# Covering a Helical Face of a Rubrerythrin-Domain Protein

The surface in question is a helical face of a bacterial protein, the rubrerythrin diiron-binding domain-containing protein. Much of it is greasy, built from leucine, isoleucine, methionine and phenylalanine side chains. Around and between these sit polar and charged residues, and a nearby loop adds another edge. The binder is a small protein whose two helices lie across this face. Every structure and outcome below came from a computer model, not from an experiment, and a laboratory test might disagree.

Target sequence: MFTIADIRNIAIQIEKNGEATYRKAAANASDPELAQILIWMADQEKKHAEWFSNLRSTMPLTREQKELEEMGKVLLQDMVKGNNFLLGEENLNSAQTTQKLFEISSSFEADTALFYEFLLGLIEEPEVQGQLQRIIEEERKHIKKLQELQELQEKQIA

Starting binder sequence: SLRDLFDRFQEMLDEVRSPDATEEEFEEFEDYSPFLSVQIFDHFANYDDEFHELFGGDADDFQ

Computed backbone of the complex, before any changes:
């Protein structure tokens, strides 16, 4: 099974990767309004990592839960290995580079929300379900915010 | 697509959670889980590569 510990650790790693991405992008943005929005997104990812860090469960394991646990352990090990070089020190003032950042980030947030919806289907504990549902709703708000930023940039180019 | 992979896994999970679950259904579920784990990892690892390509490596940060 994906235990509550496995779900917590996988989600923490995803949120930490997102925070690092947005915080580095903010540090390299020369537009102060863009930098503030990227800092806000980084802070939201950090908040989510803290929420996942506080998840608790004591439920016993069934046969399918044991298989989910093995899958979660392998996935977590792989994800922990993959995080250190999400962003370089490049100029984010290029309209094409900024446009690509919004496109990649929007897809990342959508797939993160999809992954959390998948985890929601695995969980049987109502308290954990409620906390995860709240986080999924916040990820959807991030997607909408990124779409607004992308639309604003398109208007400035046009 | 990632959604299709998740939808199939959820269908298999619903089958094995049924009181009528067969040993064959459990075996299919147990065979699919490692495949899905690799697909999830590869999918998110690709985002790391895309972000890295967009911004380059740390070796240039002195400039």
């Amino acid at each position: 099974m994906f235990t509550i510990a496995d779900i917590r650790n996988i989600a923490i790693q995803i949120e930490k990767n997102g925070e690092a991405t947005y915080r580095k992008a903010a540090a390299n943005a020369s537009d102060p309004e863009l930098a503030q929005i990227l800092i806000w997104m980084a802070d939201q990812e950090k908040k989510h990592a803290e929420w996942f860090s506080n998840l608790r469960s004591t439920m016993p394991l069934t046969r399918e839960q044991k298989e989910l646990e093995e899958m979660g352990k392998v996935l977590l090990q792989d994800m922990v290995k993959g995080n250190n070089f999400l962003l370089g020190e490049e100029n984010l003032n290029s309209a094409q580079t900024t446009q690509k950042l919004f496109e990649i980030s929007s897809s990342f947030e959508a797939d993160t929300a999809l992954f959390y919806e998948f985890l929601l289907g695995l969980i049987e504990e109502p308290e954990v379900q409620g906390q995860l549902q709240r986080i999924i709703e916040e990820e959807r708000k991030h997607i909408k915010k990124l779409q607004e930023l992308q639309e604003l940039q398109e208007k400035q180019i046009a | 697509s990632l959604r299709d992979l998740f939808d199939r896994f959820q269908e298999m999970l619903d089958e094995v959670r049924s009181p009528d679950a067969t040993e064959e259904e459990f075996e299919e579920f147990e065979d699919y889980s490692p495949f899905l784990s690799v697909q999830i990892f590869d999918h998110f690892a690709n985002y790391d590569d895309e972000f890295h390509e967009l911004f380059g490596g740390d070796a240039d940060d002195f400039q």

In the starting design, helix 1 of the binder set Leu2, Phe6 and Phe9 against the target's Leu114, Phe115, Phe118 and Leu122, while its Arg17 formed a salt bridge with the target's Glu124. Helix 2 was longer. Its middle, with Phe44 and Tyr47, covered the target's Phe108 and Asp111, and its far end, with Phe51, Leu54 and Phe55, reached the target's Leu101 and Leu87. This design was the first current lead. A mutant replaced it only if the model ranked the mutant higher.

## Along helix 2: rings, charges and a leucine

The first mutant carried one swap, phenylalanine 41 to asparagine. This residue sat in the middle of helix 2, where its ring lay against the target's Asp78 and Met79. In silico the mutant performed about as well as the current lead, which stayed in place. The new Asn41 hydrogen-bonded to the target's Asp78 and touched Leu75, while the binder's nearby Ser37 lost its contact with the target's Met71. A polar contact had probably made up for the lost ring at this spot.

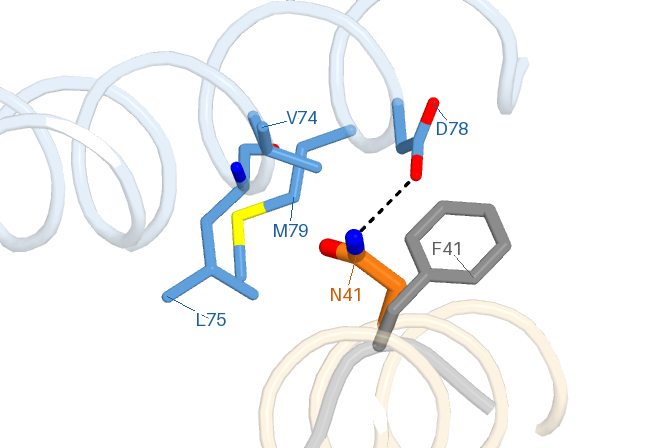
Phenylalanine 41 (gray) to asparagine (orange), beside the target's Val74, Leu75, Asp78 and Met79 (blue). In every panel, a dashed line is a polar contact in that particular model; the text counts only contacts that most of the models share.

Two swaps came next, phenylalanine 26 to asparagine and histidine 43 to asparagine, both on helix 2. Phe26 had rested on the target's Arg63, and His43 had touched and hydrogen-bonded to the target's Asp111. The mutant was far less likely to bind, by the model, and the lead did not change. Its predicted placement was too uncertain to show new contacts. Asparagine is smaller than either original residue, so both contacts may have weakened, but the pair could not be separated.

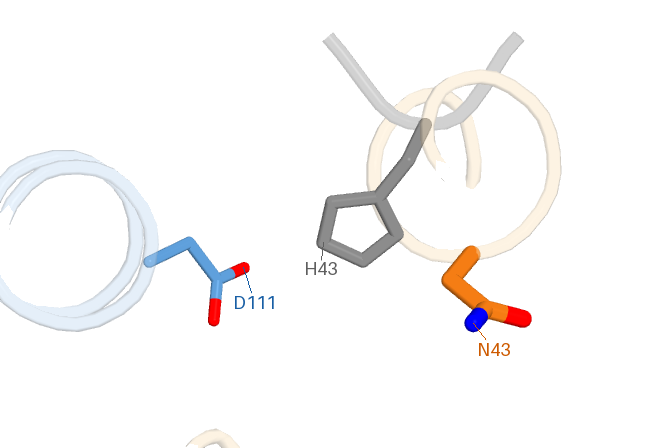
Histidine 43 to asparagine, laid onto the earlier design's pose, with the target's Asp111.

The following mutant paired glutamate 30 to leucine with leucine 54 to tyrosine. Glu30 formed a salt bridge with the target's Arg63, although it also sat near the like-charged Glu67. Leu54, toward the far end of helix 2, nestled among the target's Thr97, Lys100 and Leu101. This mutant underperformed the current lead in silico, so the lead was kept. No reliable new contacts could be read. Leucine cannot form the salt bridge, and tyrosine may have been too large for the space leucine had filled; either could have contributed.

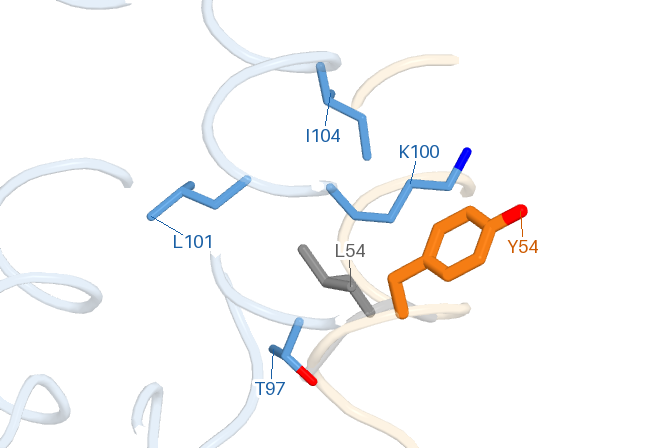
Leucine 54 to tyrosine, near the target's Thr97, Lys100, Leu101 and Ile104.

## The binder's ends and the edge by Glu64

The next pair sat at opposite ends of the binder's helices: leucine 2 to arginine and glycine 56 to valine. Leu2 lay on the target's Leu114, and Gly56 made only slight contact with the target's Gly88 and Glu90. By a wide margin, the model judged the mutant less likely to bind, and the current lead remained. The new interface was not resolved with confidence. A charged arginine suits a leucine neighbor poorly, and valine brought bulk to a spot that had held none, but the blame could not be divided.

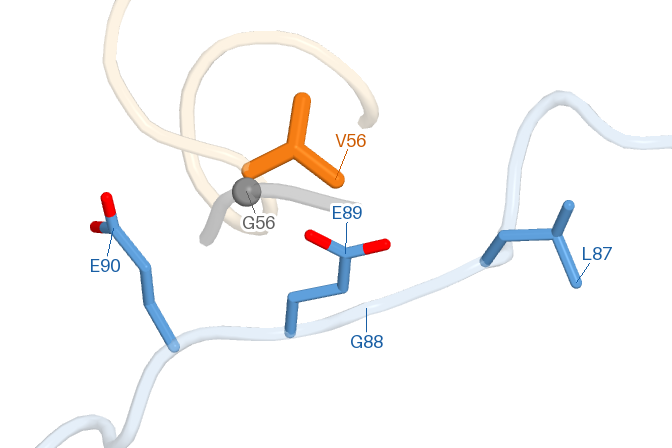
Glycine 56 to valine, near the target's Leu87, Gly88, Glu89 and Glu90.

Valine 16 to aspartate was then combined with leucine 54 to phenylalanine. Val16, near the end of helix 1, touched the target's Glu64. Leu54 still had its contacts with the target's Thr97, Lys100 and Leu101. The mutant fell far behind the current lead in silico and was not carried forward. The model gave no dependable view of either new side chain. Aspartate would have placed a negative charge near the target's negative Glu64, which was one plausible cause; the larger ring at position 54 was another.

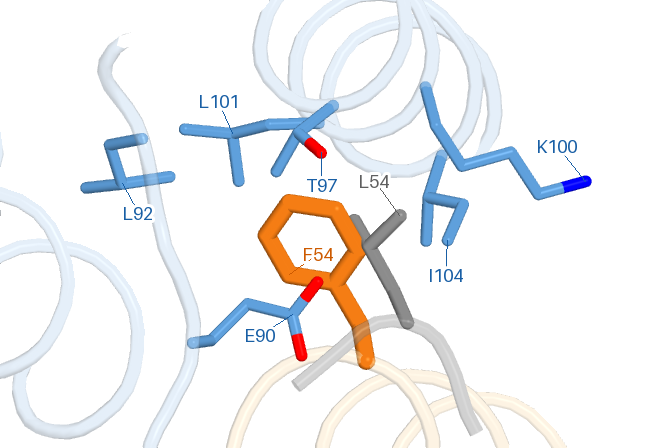
Leucine 54 to phenylalanine, near the target's Glu90, Leu92, Thr97, Lys100, Leu101 and Ile104.

## Aromatic side chains on both helices

Two helix 2 positions were revisited together, with phenylalanine 41 to tyrosine and histidine 43 to phenylalanine. In the current lead, Phe41 lay against the target's Asp78 and Met79, and His43 hydrogen-bonded to the target's Asp111. The mutant was less likely to bind, by the model, leaving the lead as it was. Its contacts were too poorly defined to describe. Phenylalanine's side chain cannot hydrogen-bond to Asp111, so that loss may have mattered, though the tyrosine swap was not tested apart from it.

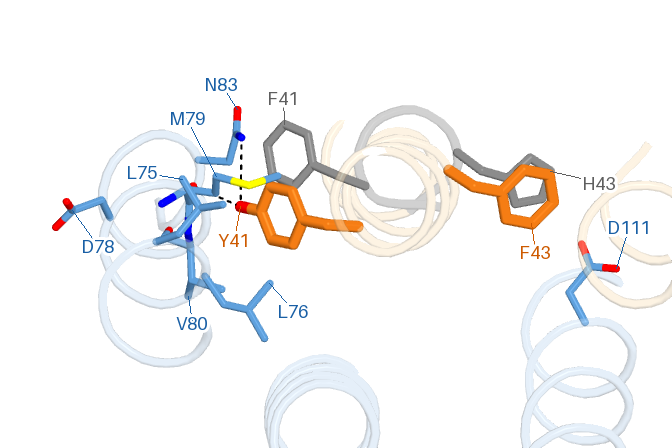
Phenylalanine 41 to tyrosine and histidine 43 to phenylalanine, near the target's Leu75, Leu76, Asp78, Met79, Val80, Asn83 and Asp111.

A single swap on helix 1 followed, valine 16 to tyrosine. The valine was a small side chain resting on the target's Glu64. Computed binding was worse, and the current lead held its place. No trustworthy contact could be assigned to the tyrosine. Its much greater size may simply not have suited a position where a small residue had fitted.

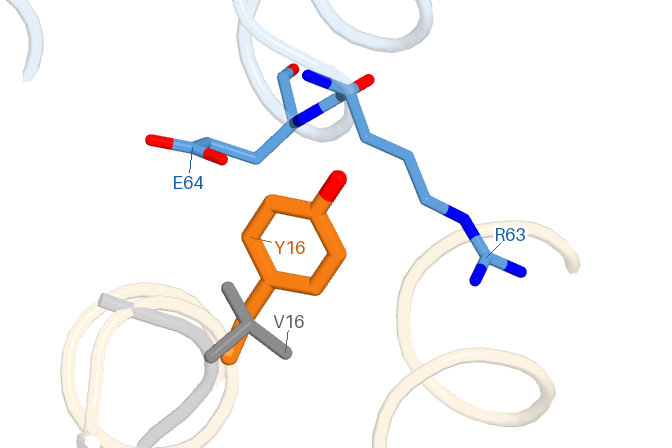
Valine 16 to tyrosine, laid onto the earlier design's pose, with the target's Arg63 and Glu64.

Two rings on helix 2 were then trimmed at once, phenylalanine 44 to leucine and phenylalanine 55 to leucine. Phe44 was in a greasy part of the interface, against the target's Met79, Phe108, Asp111, Thr112 and Phe115. Phe55 met the target's Leu87, Leu92 and Leu101. This mutant underperformed the current lead heavily in silico, and the lead stayed. The model could not place the interface with assurance. Leucine is greasy but smaller than phenylalanine and has no ring, so lost coverage was a likely factor, at one position or both.

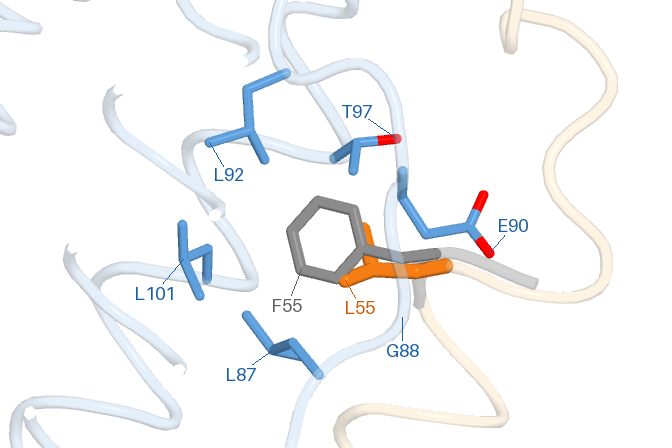
Phenylalanine 55 to leucine, near the target's Leu87, Gly88, Glu90, Leu92, Thr97 and Leu101.

## Around the target's Phe118, Asn17 and Ser105

On helix 1, the next swap was phenylalanine 9 to tyrosine. The original ring touched the target's Leu68, Met71, Phe118 and Leu122. This mutant outperformed the current lead in silico and became the new lead, so tyrosine 9 was carried forward. The binder shifted on the target. Tyr9 kept Phe118 and Leu122, left Leu68 and Met71, and met the target's Phe2. The binder's Ser33 hydrogen-bonded to the backbone of the target's Met1, and Ser37 touched Phe2. In exchange, the binder's Leu13 lost its contacts, and Arg17 lost a hydrogen bond to the backbone of Leu122. Tyrosine keeps the aromatic ring while adding a polar group, which may have suited this position better.

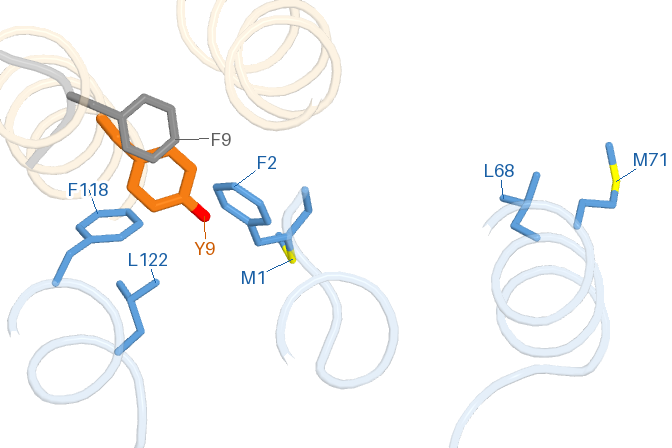
Phenylalanine 9 to tyrosine, near the target's Met1, Phe2, Leu68, Met71, Phe118 and Leu122.

Aspartate 48 to proline was tried on that lead. Asp48, in helix 2, hydrogen-bonded to the target's Asn17 and Asn83 and lay against Asn83. The mutant was far less likely to bind, by the model, and the current lead was retained. Its new contacts could not be pinned down. Proline fits poorly inside a helix and its side chain cannot make those hydrogen bonds, so two losses probably came with one swap.

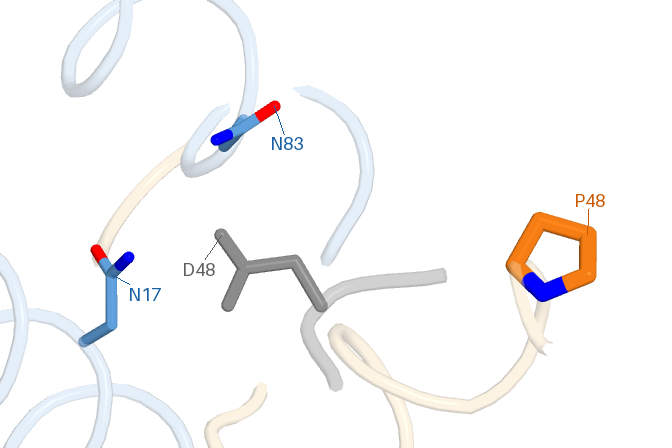
Aspartate 48 to proline, laid onto the earlier design's pose, with the target's Asn17 and Asn83.

The next mutant joined phenylalanine 41 to arginine with phenylalanine 51 to tryptophan. After the earlier shift, Phe41 lay on the target's Ile10, Leu76 and Met79. Phe51 was set among the target's Thr21, Leu101, Ile104, Ser105 and Phe108. The model favored this mutant over the current lead, and both swaps entered the new lead. Arg41 touched the same three residues as the phenylalanine had. Trp51 kept Thr21, Ile104 and Phe108, let go of Leu101, and hydrogen-bonded to Ser105. Tryptophan's large ring, with its ability to hydrogen-bond, may have helped, but the two swaps were never separated.

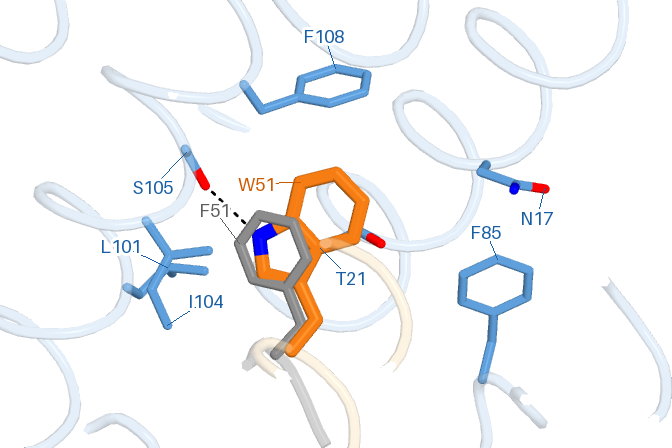
Phenylalanine 51 to tryptophan, near the target's Asn17, Thr21, Phe85, Leu101, Ile104, Ser105 and Phe108.

Leucine 54 to phenylalanine returned, now with aspartate 61 to asparagine. Leu54 still contacted the target's Thr97, Lys100 and Leu101, whereas Asp61, in the binder's tail, had no steady contact with the target. In silico the mutant underperformed, and the lead was unchanged. Phe54 held Lys100 and reached Ile104, but lost Thr97 and Leu101. The binder's Tyr47 and Phe55 gained contacts, while Asp48 lost its contacts with the target's Asn17 and Trp51 lost its hydrogen bond to Ser105. The bulkier ring may have disturbed its neighbors.

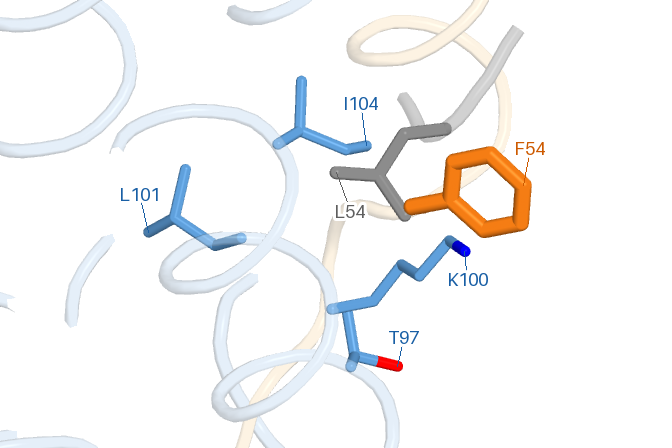
Leucine 54 to phenylalanine, near the target's Thr97, Lys100, Leu101 and Ile104.

## Helix 2 positions at the margin of the interface

Two helix 2 residues without steady target contacts were changed together, proline 34 to leucine and aspartate 49 to valine. The mutant outperformed the current lead in silico, and both swaps were carried into the new lead. Neither Leu34 nor Val49 gained a steady contact, so the contacts did not explain the gain. Leucine sits more easily in a helix than proline does, which may have helped the binder hold its own shape, but the share due to valine 49 was unknown.

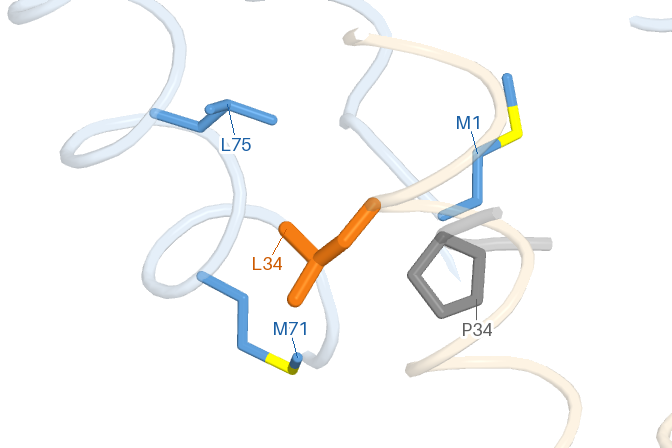
Proline 34 to leucine, near the target's Met1, Met71 and Leu75.

Aspartate 42 to valine was another helix 2 swap at a residue with no steady target contact. The result was level with the current lead, which was kept. The valine touched nothing steadily either, yet the binder shifted: its Ser37 hydrogen-bonded to the target's Asp6, its Arg41 formed a salt bridge with that same residue, and its Asp48 touched Leu76. These extra contacts brought no predicted gain, and the model gave no clear reason why.

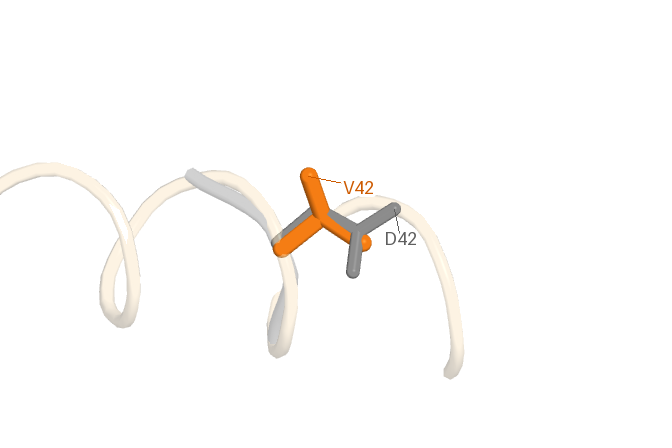
Aspartate 42 to valine, with the old binder laid onto the new pose and no target residue close enough to be drawn.

Glutamate 30 to proline came next. In this lead, Glu30 no longer bridged to Arg63 and had only a faint contact with the target's Met1. The mutant was less likely to bind, by the model, so glutamate 30 stayed in the lead. Pro30 had no steady contact, although the binder's Arg41 gained one with the target's Leu75. With so little contact to lose, strain from a proline within the helix was the likelier cause.

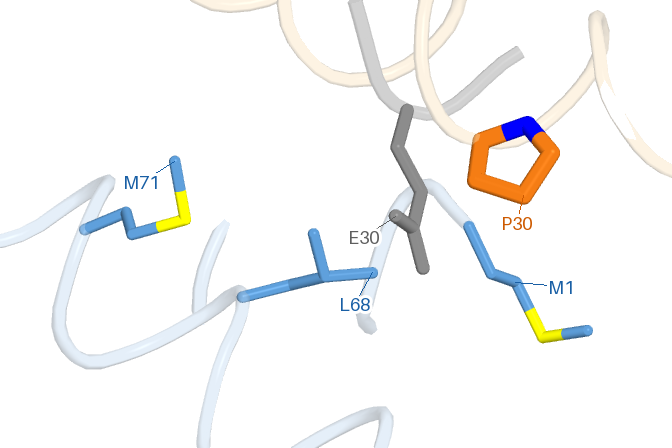
Glutamate 30 to proline, near the target's Met1, Leu68 and Met71.

## The loop by Leu87 and the greasy face under helix 1

At the far end of helix 2, glutamate 53 to alanine was paired with phenylalanine 55 to leucine. Glu53 had no steady target contact. Phe55 lay among the target's Thr21, Lys24, Ala25, Leu87, Gly88 and Leu92, and its backbone hydrogen-bonded to the backbone of Glu90. Predicted performance was essentially unchanged, and the current lead stayed. The binder shifted, Ala53 lightly met Leu86, Leu87 and Gly88, and Leu55 kept only Lys24, with a hydrogen bond from its backbone. The smaller side chain evidently covered less, but the contacts did not show what offset that loss.

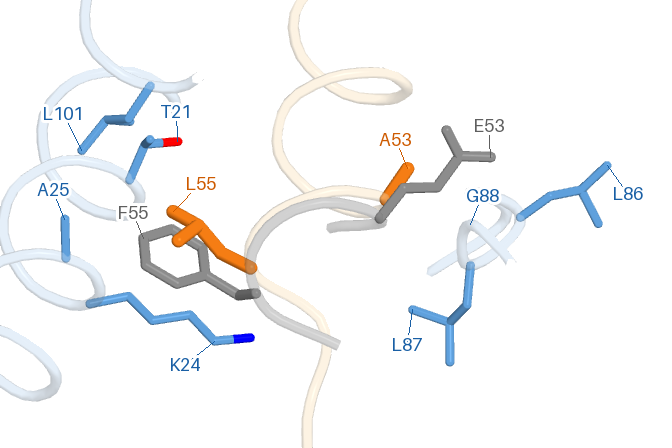
Glutamate 53 to alanine and phenylalanine 55 to leucine, near the target's Thr21, Lys24, Ala25, Leu86, Leu87, Gly88 and Leu101.

Valine 38 to leucine enlarged a greasy helix 2 residue that had no steady contact with the target. In silico it matched the current lead without surpassing it, so the lead remained. Leu38 did reach the target's Leu68. One added greasy contact was apparently too little to change the prediction.

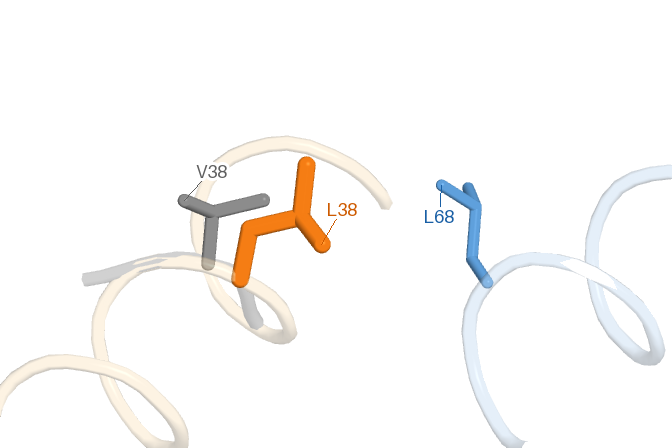
Valine 38 to leucine, with the old binder laid onto the new pose, near the target's Leu68.

Phenylalanine 6 to leucine was then combined with aspartate 42 to valine. Phe6, on helix 1, rested against the target's Leu114, Phe115 and Phe118, while Asp42 still had no steady contact. The mutant was about as likely to bind as the current lead, by the model, and did not replace it. Leu6 kept Leu114 and Phe118 but lost Phe115, and Val42 came lightly against Leu75. As the binder shifted, its Leu2, Glu30 and Val38 gained contacts and its Leu36 lost Phe118. Leucine's greasy character may have preserved enough of the original role.

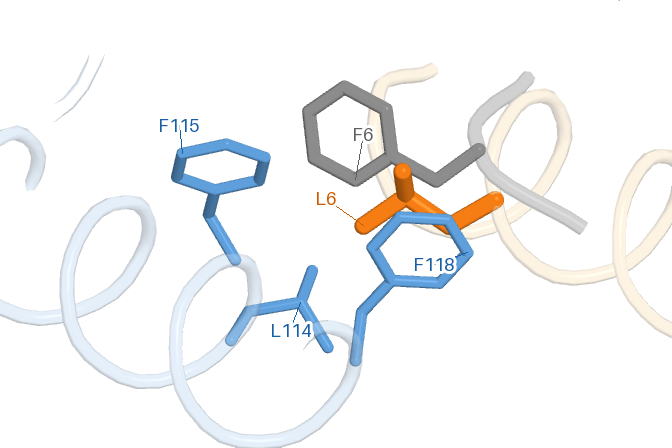
Phenylalanine 6 to leucine, near the target's Leu114, Phe115 and Phe118.

The next mutant changed tyrosine 9 to aspartate and aspartate 48 to asparagine. Tyr9 touched the target's Phe118 and Leu122; Asp48 touched and hydrogen-bonded to Asn17. The mutant underperformed the current lead in silico, and neither swap was kept. Asp9 held only Phe118, while Asn48 preserved both kinds of contact with Asn17. A small, charged side chain in place of an aromatic ring on a greasy surface was the more likely cause, though the swaps were not tested apart.

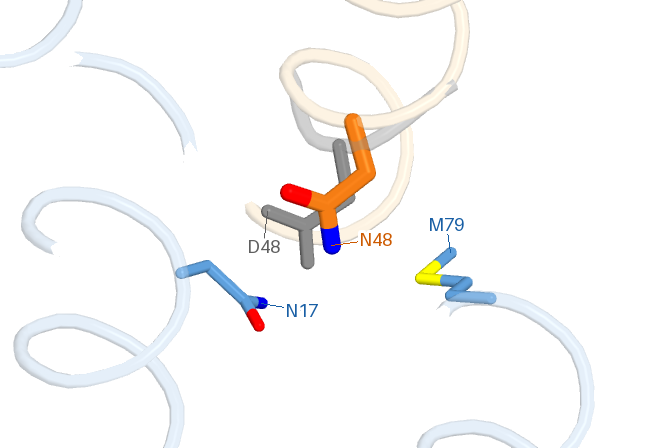
Aspartate 48 to asparagine, with the old binder laid onto the new pose, near the target's Asn17 and Met79.

## The best design

The overall best was the lead carrying tyrosine 9, leucine 34, arginine 41, valine 49 and tryptophan 51. The model ranked it far above the starting design and predicted its interface with confidence.

Best binder sequence: SLRDLFDRYQEMLDEVRSPDATEEEFEEFEDYSLFLSVQIRDHFANYDVEWHELFGGDADDFQ

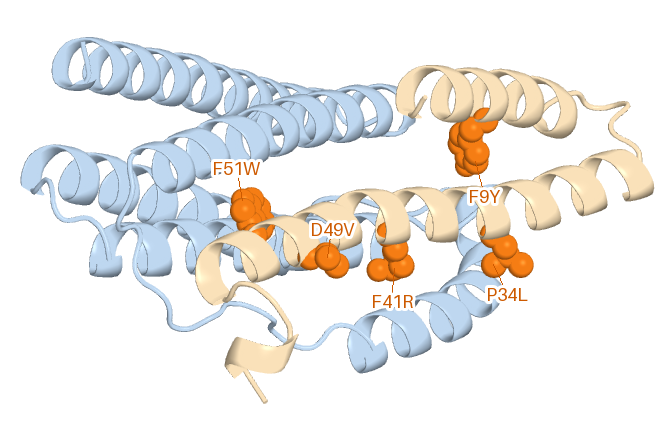
The whole final complex, with the target in pale blue, the binder in pale orange and the side chains that differ from the start as orange spheres.

## What this target wants from a binder

The predictions favored a greasy, largely aromatic core. On helix 1, position 9 called for an aromatic residue, with tyrosine ahead of phenylalanine against the target's Phe118 and Leu122. Position 6 accepted phenylalanine or leucine. Leucine at position 2 looked sensible beside the target's greasy residues, but arginine there was tested only with another swap. Position 16 favored a small, uncharged residue near Glu64: tyrosine did worse alone, and aspartate did worse in a pair.

On helix 2, phenylalanine 44 and tyrosine 47 covered the target's Phe108 and Asp111. Trimming position 44 came with a heavy loss, but only alongside a swap at position 55, which was tolerated in a later pairing. Histidine 43 seemed worth keeping for its hydrogen bond to Asp111, since both mutants that lacked it did worse, each with a second swap. Tryptophan 51 suited the greasy pocket beside Ser105, with credit shared with arginine 41. Position 41 was itself tolerant, as asparagine did as well as phenylalanine there. Leucine 54 was the best choice seen; larger rings accompanied a loss each time, though never alone.

Polar contacts were best placed where the target offered partners, as with aspartate 48 at Asn17 and arginine 17 at Glu124. Proline was best avoided at helix positions 30 and 48, and replacing it at position 34 was part of a winning pair. Finally, new contacts alone were a poor guide: several mutants gained them without any predicted improvement.